# Changing a nanobody against an archaeal NYN domain protein

The target, an archaeal NYN domain-containing protein: MSSRAERIAVFLDFKTFNQLEMLSDLMEKLRGMGRIIRATLFIGQDEISSARDYLPEIAKLGLEPVVTVFSKGVKATLDVVESCYREDLSVLVLGWSDDSLLPPLLEVRERKKIWMITREGEPLEDIRKIADKVIEFEER

The starting binder, a 116-residue nanobody: QVQLQESGGGLVQPGGSLRLSCAASGDISEITDIGWYRQSPGKQRELVATIFRSGFFLHVYSVKGRFTISRENAKNAWYLQMNSLKPEDTGVYYCHAFILFGRDSWGQGTQVTVSS

Predicted complex (target, then binder):
């Protein structure tokens, strides 16, 4: 078996990745880049009505939908920090729309590789500088 | 079965351009995405760009504005236009297809060398 097989945990913000076909394409590509150990789609309280009809299909893609009562950033921070101590993970993949994950990423970078998935036009320059790989997803 | 054949690699000076081609044959209707990967000596193969059947595409940020992935449906061919080439773009470039039901196919690779 290849010594480079990555074991990845995926953390996606519904604000950025809110189209089922986009999620499907992304998950297909990530499956080719490593073994997905866990994958989470964070949905804010204000996004529930937009996400509700997609929940069964989201689950079929291997994404666990997590609906938060408070800040998505706080919940995602807790999950990201927990994951950076897991010995069965080598890479954390983050698809996030703002800088709320920047503080935990400073600790994570000492322990795991960080891959960022962004969309065209998102201004995450500070996060891009600390990521080991940055991939931009675009609609034509 | 899907077979992929790359072409278009070569030696070029920094700042130059190359266009890589990937021709597909076989069960082409089953392809869900075509991607370009590259491998530099001593490094693992890395994703460069992908175009999905859906019309979404992605690329690594380091090639933003320099590389463009496209497709020509009439010829069952996909292209990677590489402009403003840099020495760090040197490597073997592979065409890759994801196919329905979790299958995939790789081309044989084409060498791209950027040096003065």
């Amino acid at each position: 078996m290849s010594s480079r097989a990555e074991r990845i945990a995926v953390f996606l913000d519904f604000k950025t990745f809110n189209q089922l076909e986009m999620l499907s394409d992304l998950m297909e590509k990530l499956r080719g880049m490593g073994r997905i150990i866990r994958a989470t789609l964070f949905i804010g309280q204000d996004e529930i009505s937009s996400a509700r009809d997609y929940l069964p299909e989201i689950a079929k893609l291997g994404l666990e939908p997590v609906v938060t009562v408070f800040s998505k950033g706080v919940k995602a921070t807790l999950d990201v920090v927990e994951s950076c101590y897991r010995e069965d993970l080598s890479v954390l993949v983050l698809g996030w729309s703002d800088d709320s994950l920047l503080p935990p990423l400073l600790e994570v970078r000492e322990r795991k590789k960080i891959w960022m998935i962004t969309r065209e036009g998102e201004p995450l320059e500070d996060i891009r500088k600390i990521a080991d790989k940055v991939i931009e997803f675009e609609e034509r | 079965q899907v077979q992929l054949q790359e072409s278009g690699g070569g030696l070029v000076q920094p700042g130059g351009s190359l266009r890589l081609s990937c021709a597909a044959s076989g069960d082409i209707s089953e392809i869900t995405d075509i991607g370009w990967y590259r491998q530099s000596p001593g490094k693992q193969r890395e994703l460069v760009a992908t175009i999905f059947r859906s019309g979404f595409f992605l690329h690594v940020y380091s090639v933003k504005g320099r590389f463009t992935i496209s497709r020509e449906n009439a010829k069952n061919a996909w292209y990677l236009q590489m402009n403003s080439l840099k020495p760090e773009d040197t490597g073997v470039y592979y065409c890759h297809a994801f196919i329905l039901f979790g299958r995939d196919s790789w081309g044989q690779g084409t060498q791209v060398t950027v040096s003065s």

The site combines a helical stretch of the target, from Glu21 to Met33, with its strand from Val134 to Glu138 and the tail beyond. It is rich in acidic residues, with Lys29 and Phe137 among them. The binder's CDR2 runs along the strand, while CDR1, CDR3 and several framework residues reach the helix. Numbering is sequential along each chain and follows no antibody scheme.

Every structure and binding outcome here is computed, not measured. Each candidate is made from the running best and compared with it.

## D33F + F57R

With D33F + F57R, the binder is predicted to rank far below the starting design. Binder Asp33 forms a salt bridge with target Lys29, which phenylalanine cannot replace, and binder Phe57 rests against target Glu138 and Arg140. The candidate has no reliable pose, and either change could be responsible.

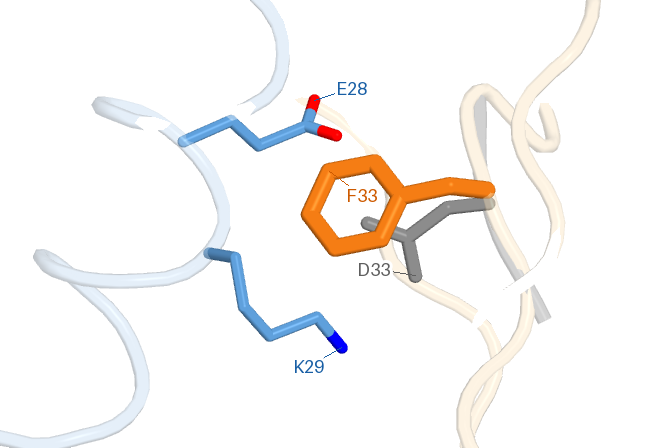
D33F overlaid on the earlier pose near target Glu28 and Lys29, with the old side chain gray, the new one orange and target residues blue. Only one of the repeated predictions is pictured each time, with dashes for its possible hydrogen bonds; the text goes by what most predictions agree on, which may be fewer bonds.

## F52Y + F56L

F52Y + F56L is predicted to undermine the interaction severely. Binder Phe52 lies against target Asp25, Lys29 and Phe137, while binder Phe56 covers target Glu21, Met22, Phe137 and Glu139. Altering both rings may disturb their shared hold on Phe137, but no dependable pose emerges to confirm it.

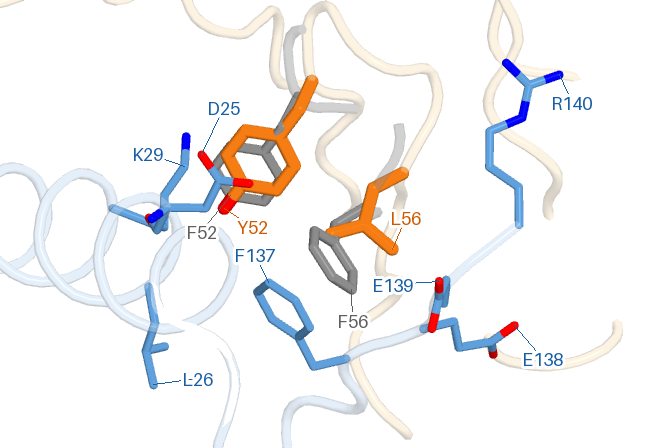
F52Y + F56L overlaid on the earlier pose, near target Asp25, Lys29 and Phe137.

## F52H + F98A

F52H + F98A sharply lowers predicted affinity. Histidine is smaller and more polar than binder Phe52, and alanine removes the CDR3 ring touching target Glu28, Lys29 and Gly32. Both plausibly thin the packing around Lys29, though the new pose is uncertain.

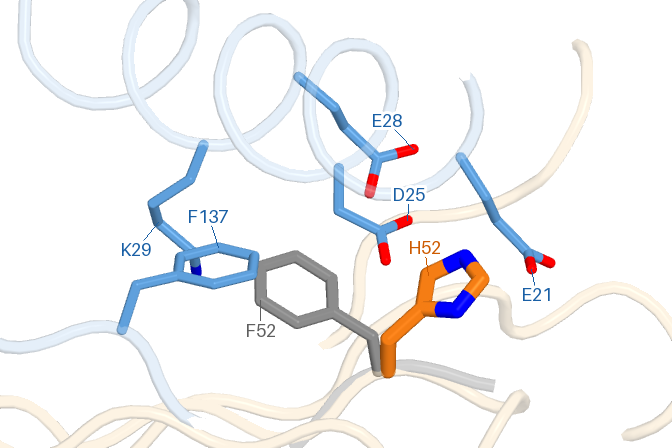
F52H overlaid on the earlier pose, beside target Asp25, Lys29 and Phe137.

## T32L + G55L

The modelled consequence of T32L + G55L is a large loss, with no convincing complex. Leucine cannot keep binder Thr32's side-chain hydrogen bond to target Glu28. Binder Gly55 only grazes target Arg140, but replacing glycine may strain the CDR2 turn.

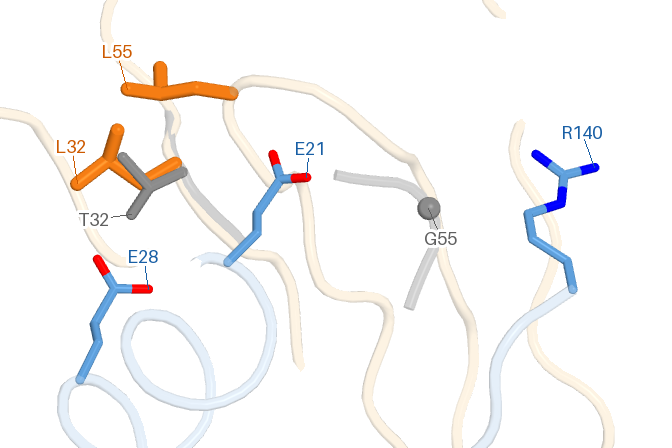
T32L + G55L overlaid on the earlier pose, near target Glu21, Glu28 and Arg140.

## F56N + D104Q

F56N + D104Q is predicted to improve binding. Binder Asn56 gives up the ring's contacts with target Glu21, Met22 and Glu139, but still touches Phe137 and adds hydrogen bonds to Asp25 and the Arg140 backbone. A small amide seems well suited to linking the target's helix and tail.

Binder Gln104 merely brushes target Gly32, although removing a negative charge could help near an acidic surface. The two effects cannot be separated, and both changes enter the running best.

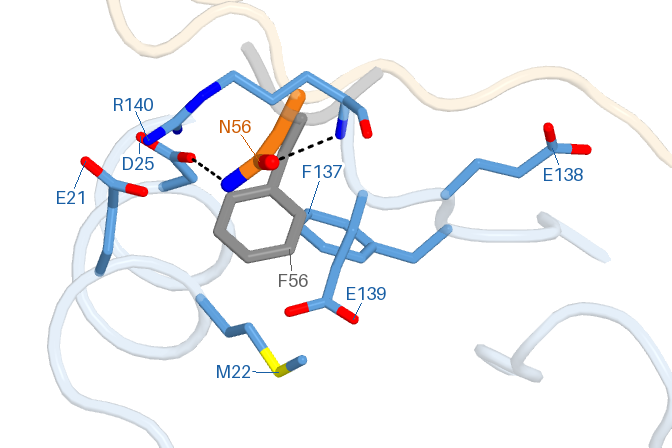
F56N among target Glu21, Met22, Asp25, Phe137 and Arg140.

## F52Y + F57R

Should F52Y + F57R be made, recognition of the target is expected to deteriorate badly. Tyrosine adds a hydroxyl where binder Phe52 meets target Asp25, Lys29 and Phe137, and arginine replaces the ring beside target Glu138. Without a trustworthy pose, the cause stays open.

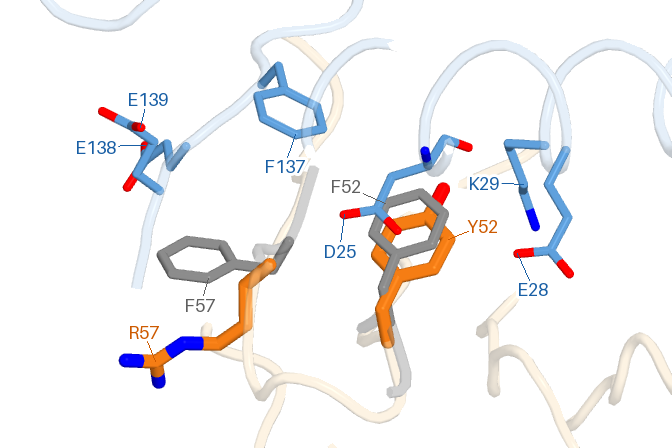
F52Y + F57R overlaid on the earlier pose, near target Lys29, Phe137 and Glu138.

## N56Y + F57R

With N56Y + F57R, the binder is expected to rank alongside the running best, which stays in place. Binder Tyr56 trades asparagine's hydrogen bonds for one to target Gln19 and broader packing on Glu21, Met22, Phe137 and Arg140. Binder Arg57 keeps the backbone hydrogen bond to target Glu138 and adds a salt bridge with it. Gains and losses may cancel, but arginine evidently can fit at 57.

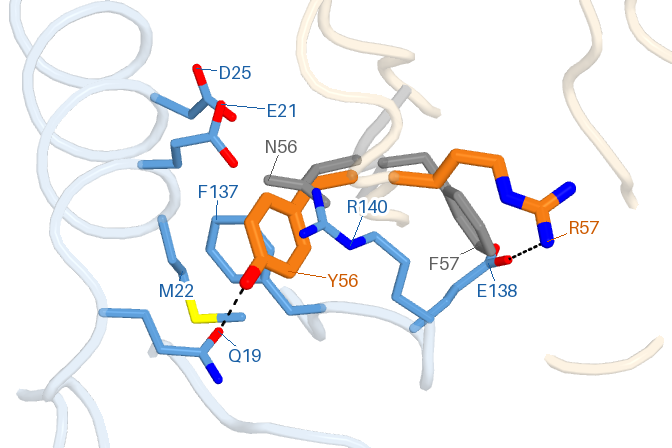
N56Y + F57R with target Gln19, Glu21, Met22, Phe137 and Glu138.

## N56R + F57L

N56R + F57L is predicted to weaken the interaction greatly. Binder Arg56 forms salt bridges with target Glu21 and Asp25, and binder Leu57 keeps the backbone bond to target Glu138. However, the hydrogen bond to the target's Arg140 backbone disappears, and binder Phe52 leaves target Phe137. The contacts alone do not explain so large a drop.

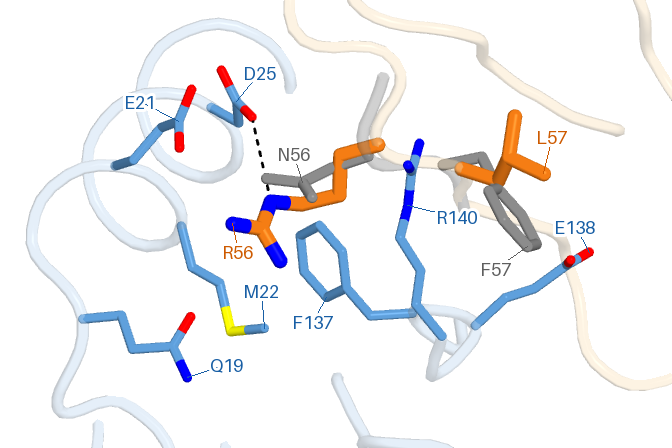
N56R + F57L near target Glu21, Asp25, Phe137 and Glu138.

## F52Y + F57Y

Against the running best, F52Y + F57Y cuts predicted affinity steeply and leaves the pose unresolved. Each binder ring gains only a hydroxyl. Tyr52 has now fared poorly with three different partners, which suggests that the space between target Asp25, Lys29 and Phe137 cannot accommodate that addition.

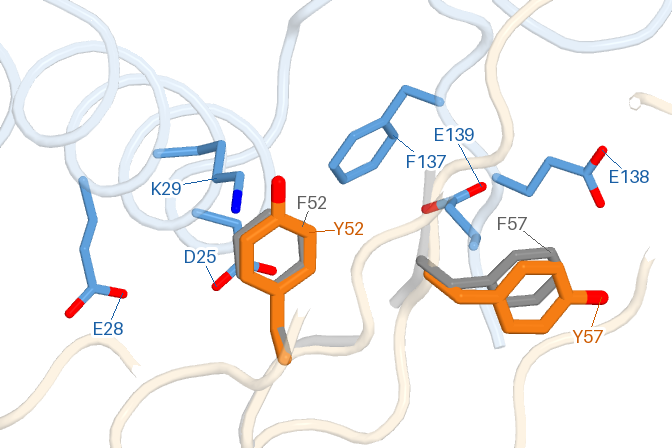
F52Y + F57Y overlaid on the earlier pose, beside target Asp25, Lys29, Phe137 and Glu138.

## I28V + F52T

For complex formation, I28V + F52T is a large predicted loss, and no credible pose remains. Binder Ile28 has no steady target contact, so suspicion falls on position 52, where threonine is probably too short to span the target's helix and strand.

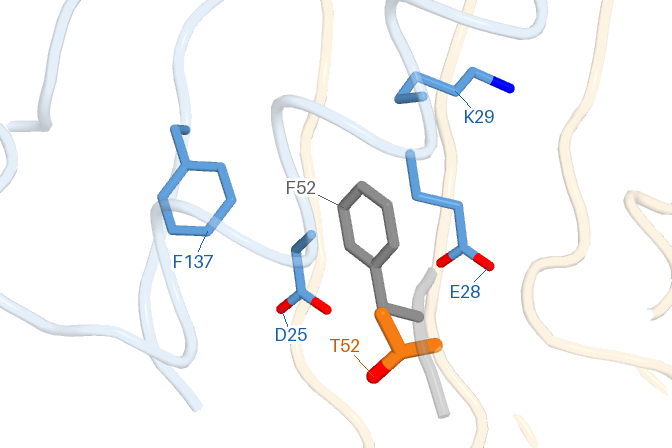
F52T overlaid on the earlier pose, near target Asp25, Lys29 and Phe137.

## T50A + F52L

T50A + F52L severely impairs modelled binding. Alanine removes binder Thr50's hydrogen bond to target Lys29, while leucine keeps position 52 hydrophobic but lacks a flat aromatic face. The model finds no firm placement, perhaps because Lys29 loses two supports at once.

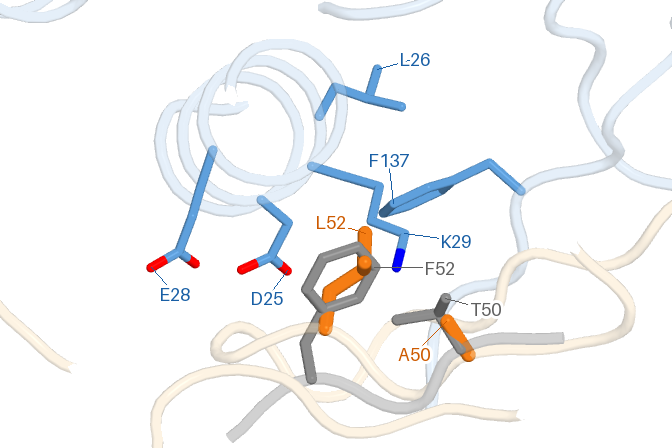
T50A + F52L overlaid on the earlier pose, around target Asp25, Lys29 and Phe137.

## N56I + H59Y

With N56I + H59Y, recognition is expected to fall far, and the pose becomes uncertain. Isoleucine lacks the amide with which binder Asn56 reaches target Asp25 and Arg140. Binder His59 hydrogen-bonds to target Glu136 through both backbone and side chain, an arrangement the longer tyrosine may upset.

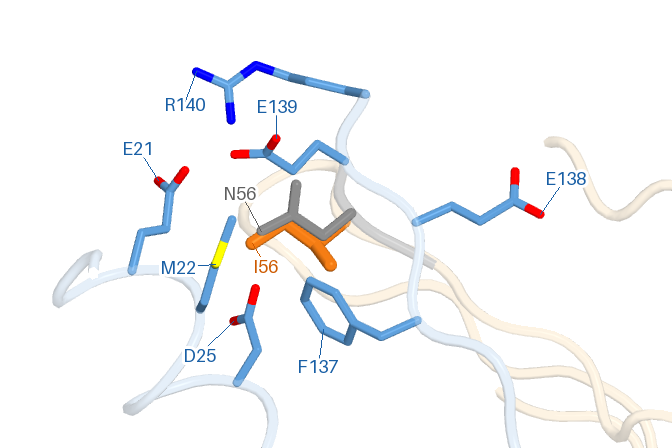
N56I overlaid on the earlier pose, near target Asp25, Phe137 and Arg140.

## T50Q + N56R

With T50Q + N56R, the binder is predicted to rank far below the running best. Glutamine can hydrogen-bond, but may be too long for binder Thr50's place against target Lys29. Arginine again displaces binder Asn56, and with no reliable pose, neither change can be singled out.

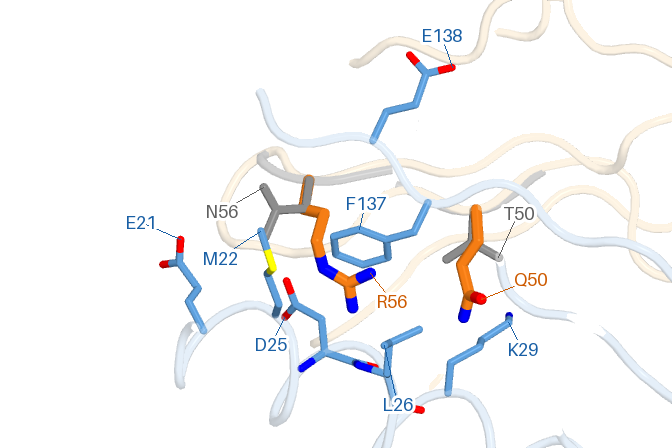
T50Q + N56R overlaid on the earlier pose, near target Glu21, Asp25 and Lys29.

## N56R + F57Y

N56R + F57Y heavily undermines the modelled interaction. Binder Arg56 makes salt bridges with target Glu21, Asp25 and Glu139, and binder Tyr57 adds a hydrogen bond to target Glu138. These attractive contacts do not explain the result. Arg56 again lacks the bond to the target's Arg140 backbone, and the cost of stripping water from so many charges may outweigh their pairing.

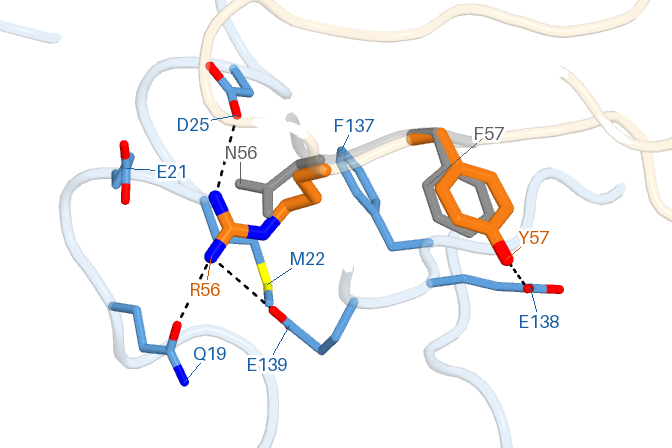
N56R + F57Y with target Glu21, Asp25, Glu138 and Glu139.

## T50R + F98Y

T50R + F98Y lowers predicted affinity drastically, with no settled pose. Arginine puts a bulky positive group where binder Thr50 bonds to target Lys29, inviting crowding and repulsion. The hydroxyl added to binder Phe98, beside target Glu28 and Gly32, could also contribute.

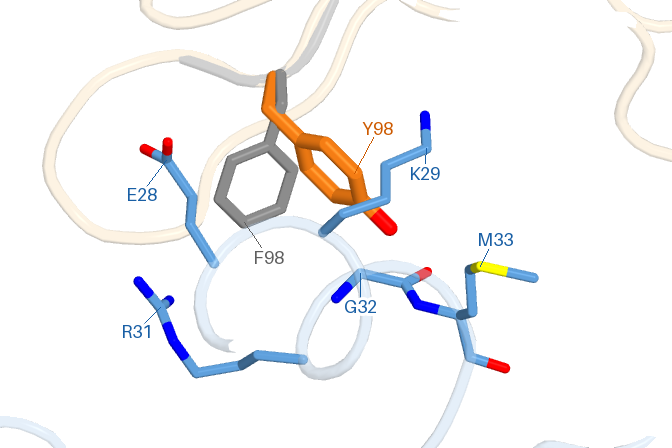
F98Y overlaid on the earlier pose, near target Glu28, Lys29 and Gly32.

## F57R + F101S

The computed consequence of F57R + F101S is a gain, and both changes are carried forward. Binder Arg57 keeps the backbone bond and packing with target Glu138, this time without a salt bridge. Binder position 101 has no steady target contact before or after.

Elsewhere, binder Leu58 gains contact with target Lys29, while binder Leu47 loses it and binder Phe52 leaves target Phe137. These shifts offer no clear explanation, though added positive charge may suit the acidic surroundings.

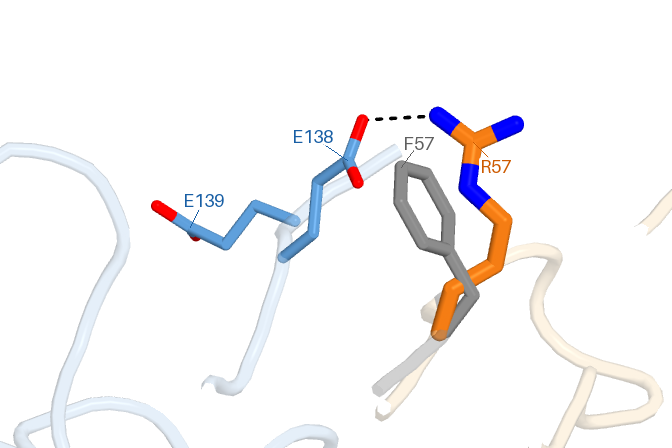
F57R beside target Glu138 and Glu139.

## T32E + N56S

T32E + N56S is expected to weaken binding greatly. Binder Glu32 replaces a hydrogen bond to target Glu28 with a close approach of two negative charges. Binder Ser56 still touches target Phe137 but loses both of asparagine's hydrogen bonds, and binder His59 loses its side-chain bond to target Glu136. Both changes plausibly hurt.

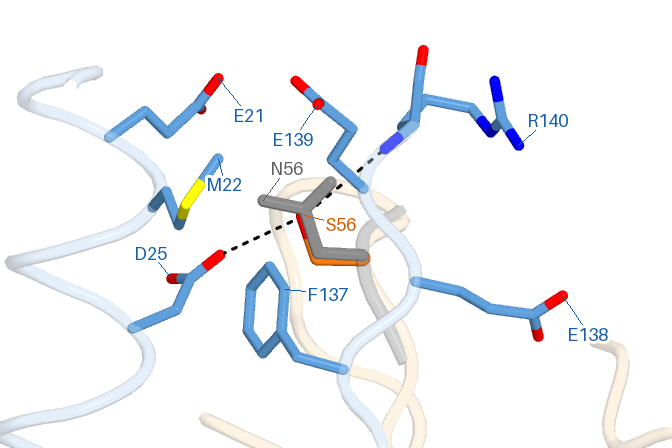
N56S near target Asp25, Phe137 and Arg140.

## What the predictions favor

The best design carries F56N + F57R + F101S + D104Q. It is predicted to bind far better than the start, and its interface is modelled with confidence.

Its sequence: QVQLQESGGGLVQPGGSLRLSCAASGDISEITDIGWYRQSPGKQRELVATIFRSGNRLHVYSVKGRFTISRENAKNAWYLQMNSLKPEDTGVYYCHAFILSGRQSWGQGTQVTVSS

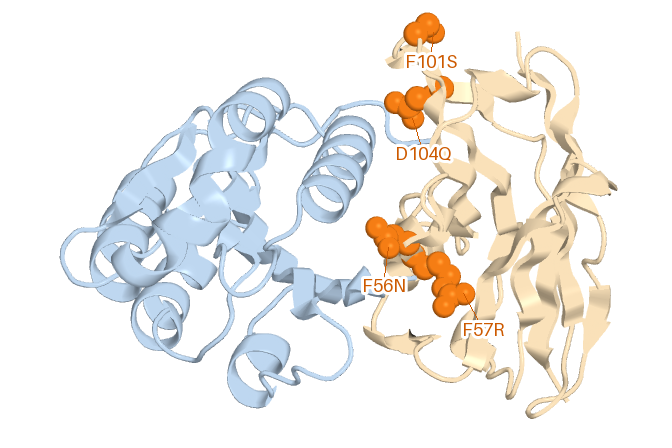
The final complex, with the target pale blue, the binder pale orange and the side chains that differ from the start as orange spheres.

Along the target's strand, the predictions favor keeping the backbone pairing of binder Arg57, His59 and Tyr61 with Glu138, Glu136 and Val134. Binder Leu58 supplies hydrophobic contact with target Ile135 and Phe137, and binder Lys64 forms a salt bridge with target Glu136. Position 57 accepts phenylalanine or arginine, presumably because its main bond comes from the backbone.

On the helix, target Lys29 appears to want a small hydrogen-bonding partner at binder position 50, an acid at 33 and phenylalanine at 52. Every candidate replacing Phe52 has far worse predicted binding, although each carries a second change. Target Glu28 is met by the binder's neutral, polar Thr32 and aromatic Phe98.

At binder position 56, the models favor asparagine, which links target Asp25 to the Arg140 backbone, while an aromatic ring remains workable. They argue against arginine there despite its salt bridges, against an acid facing target Glu28, and against longer side chains at binder position 50. Because all changes come in pairs, these single-position preferences remain inferences.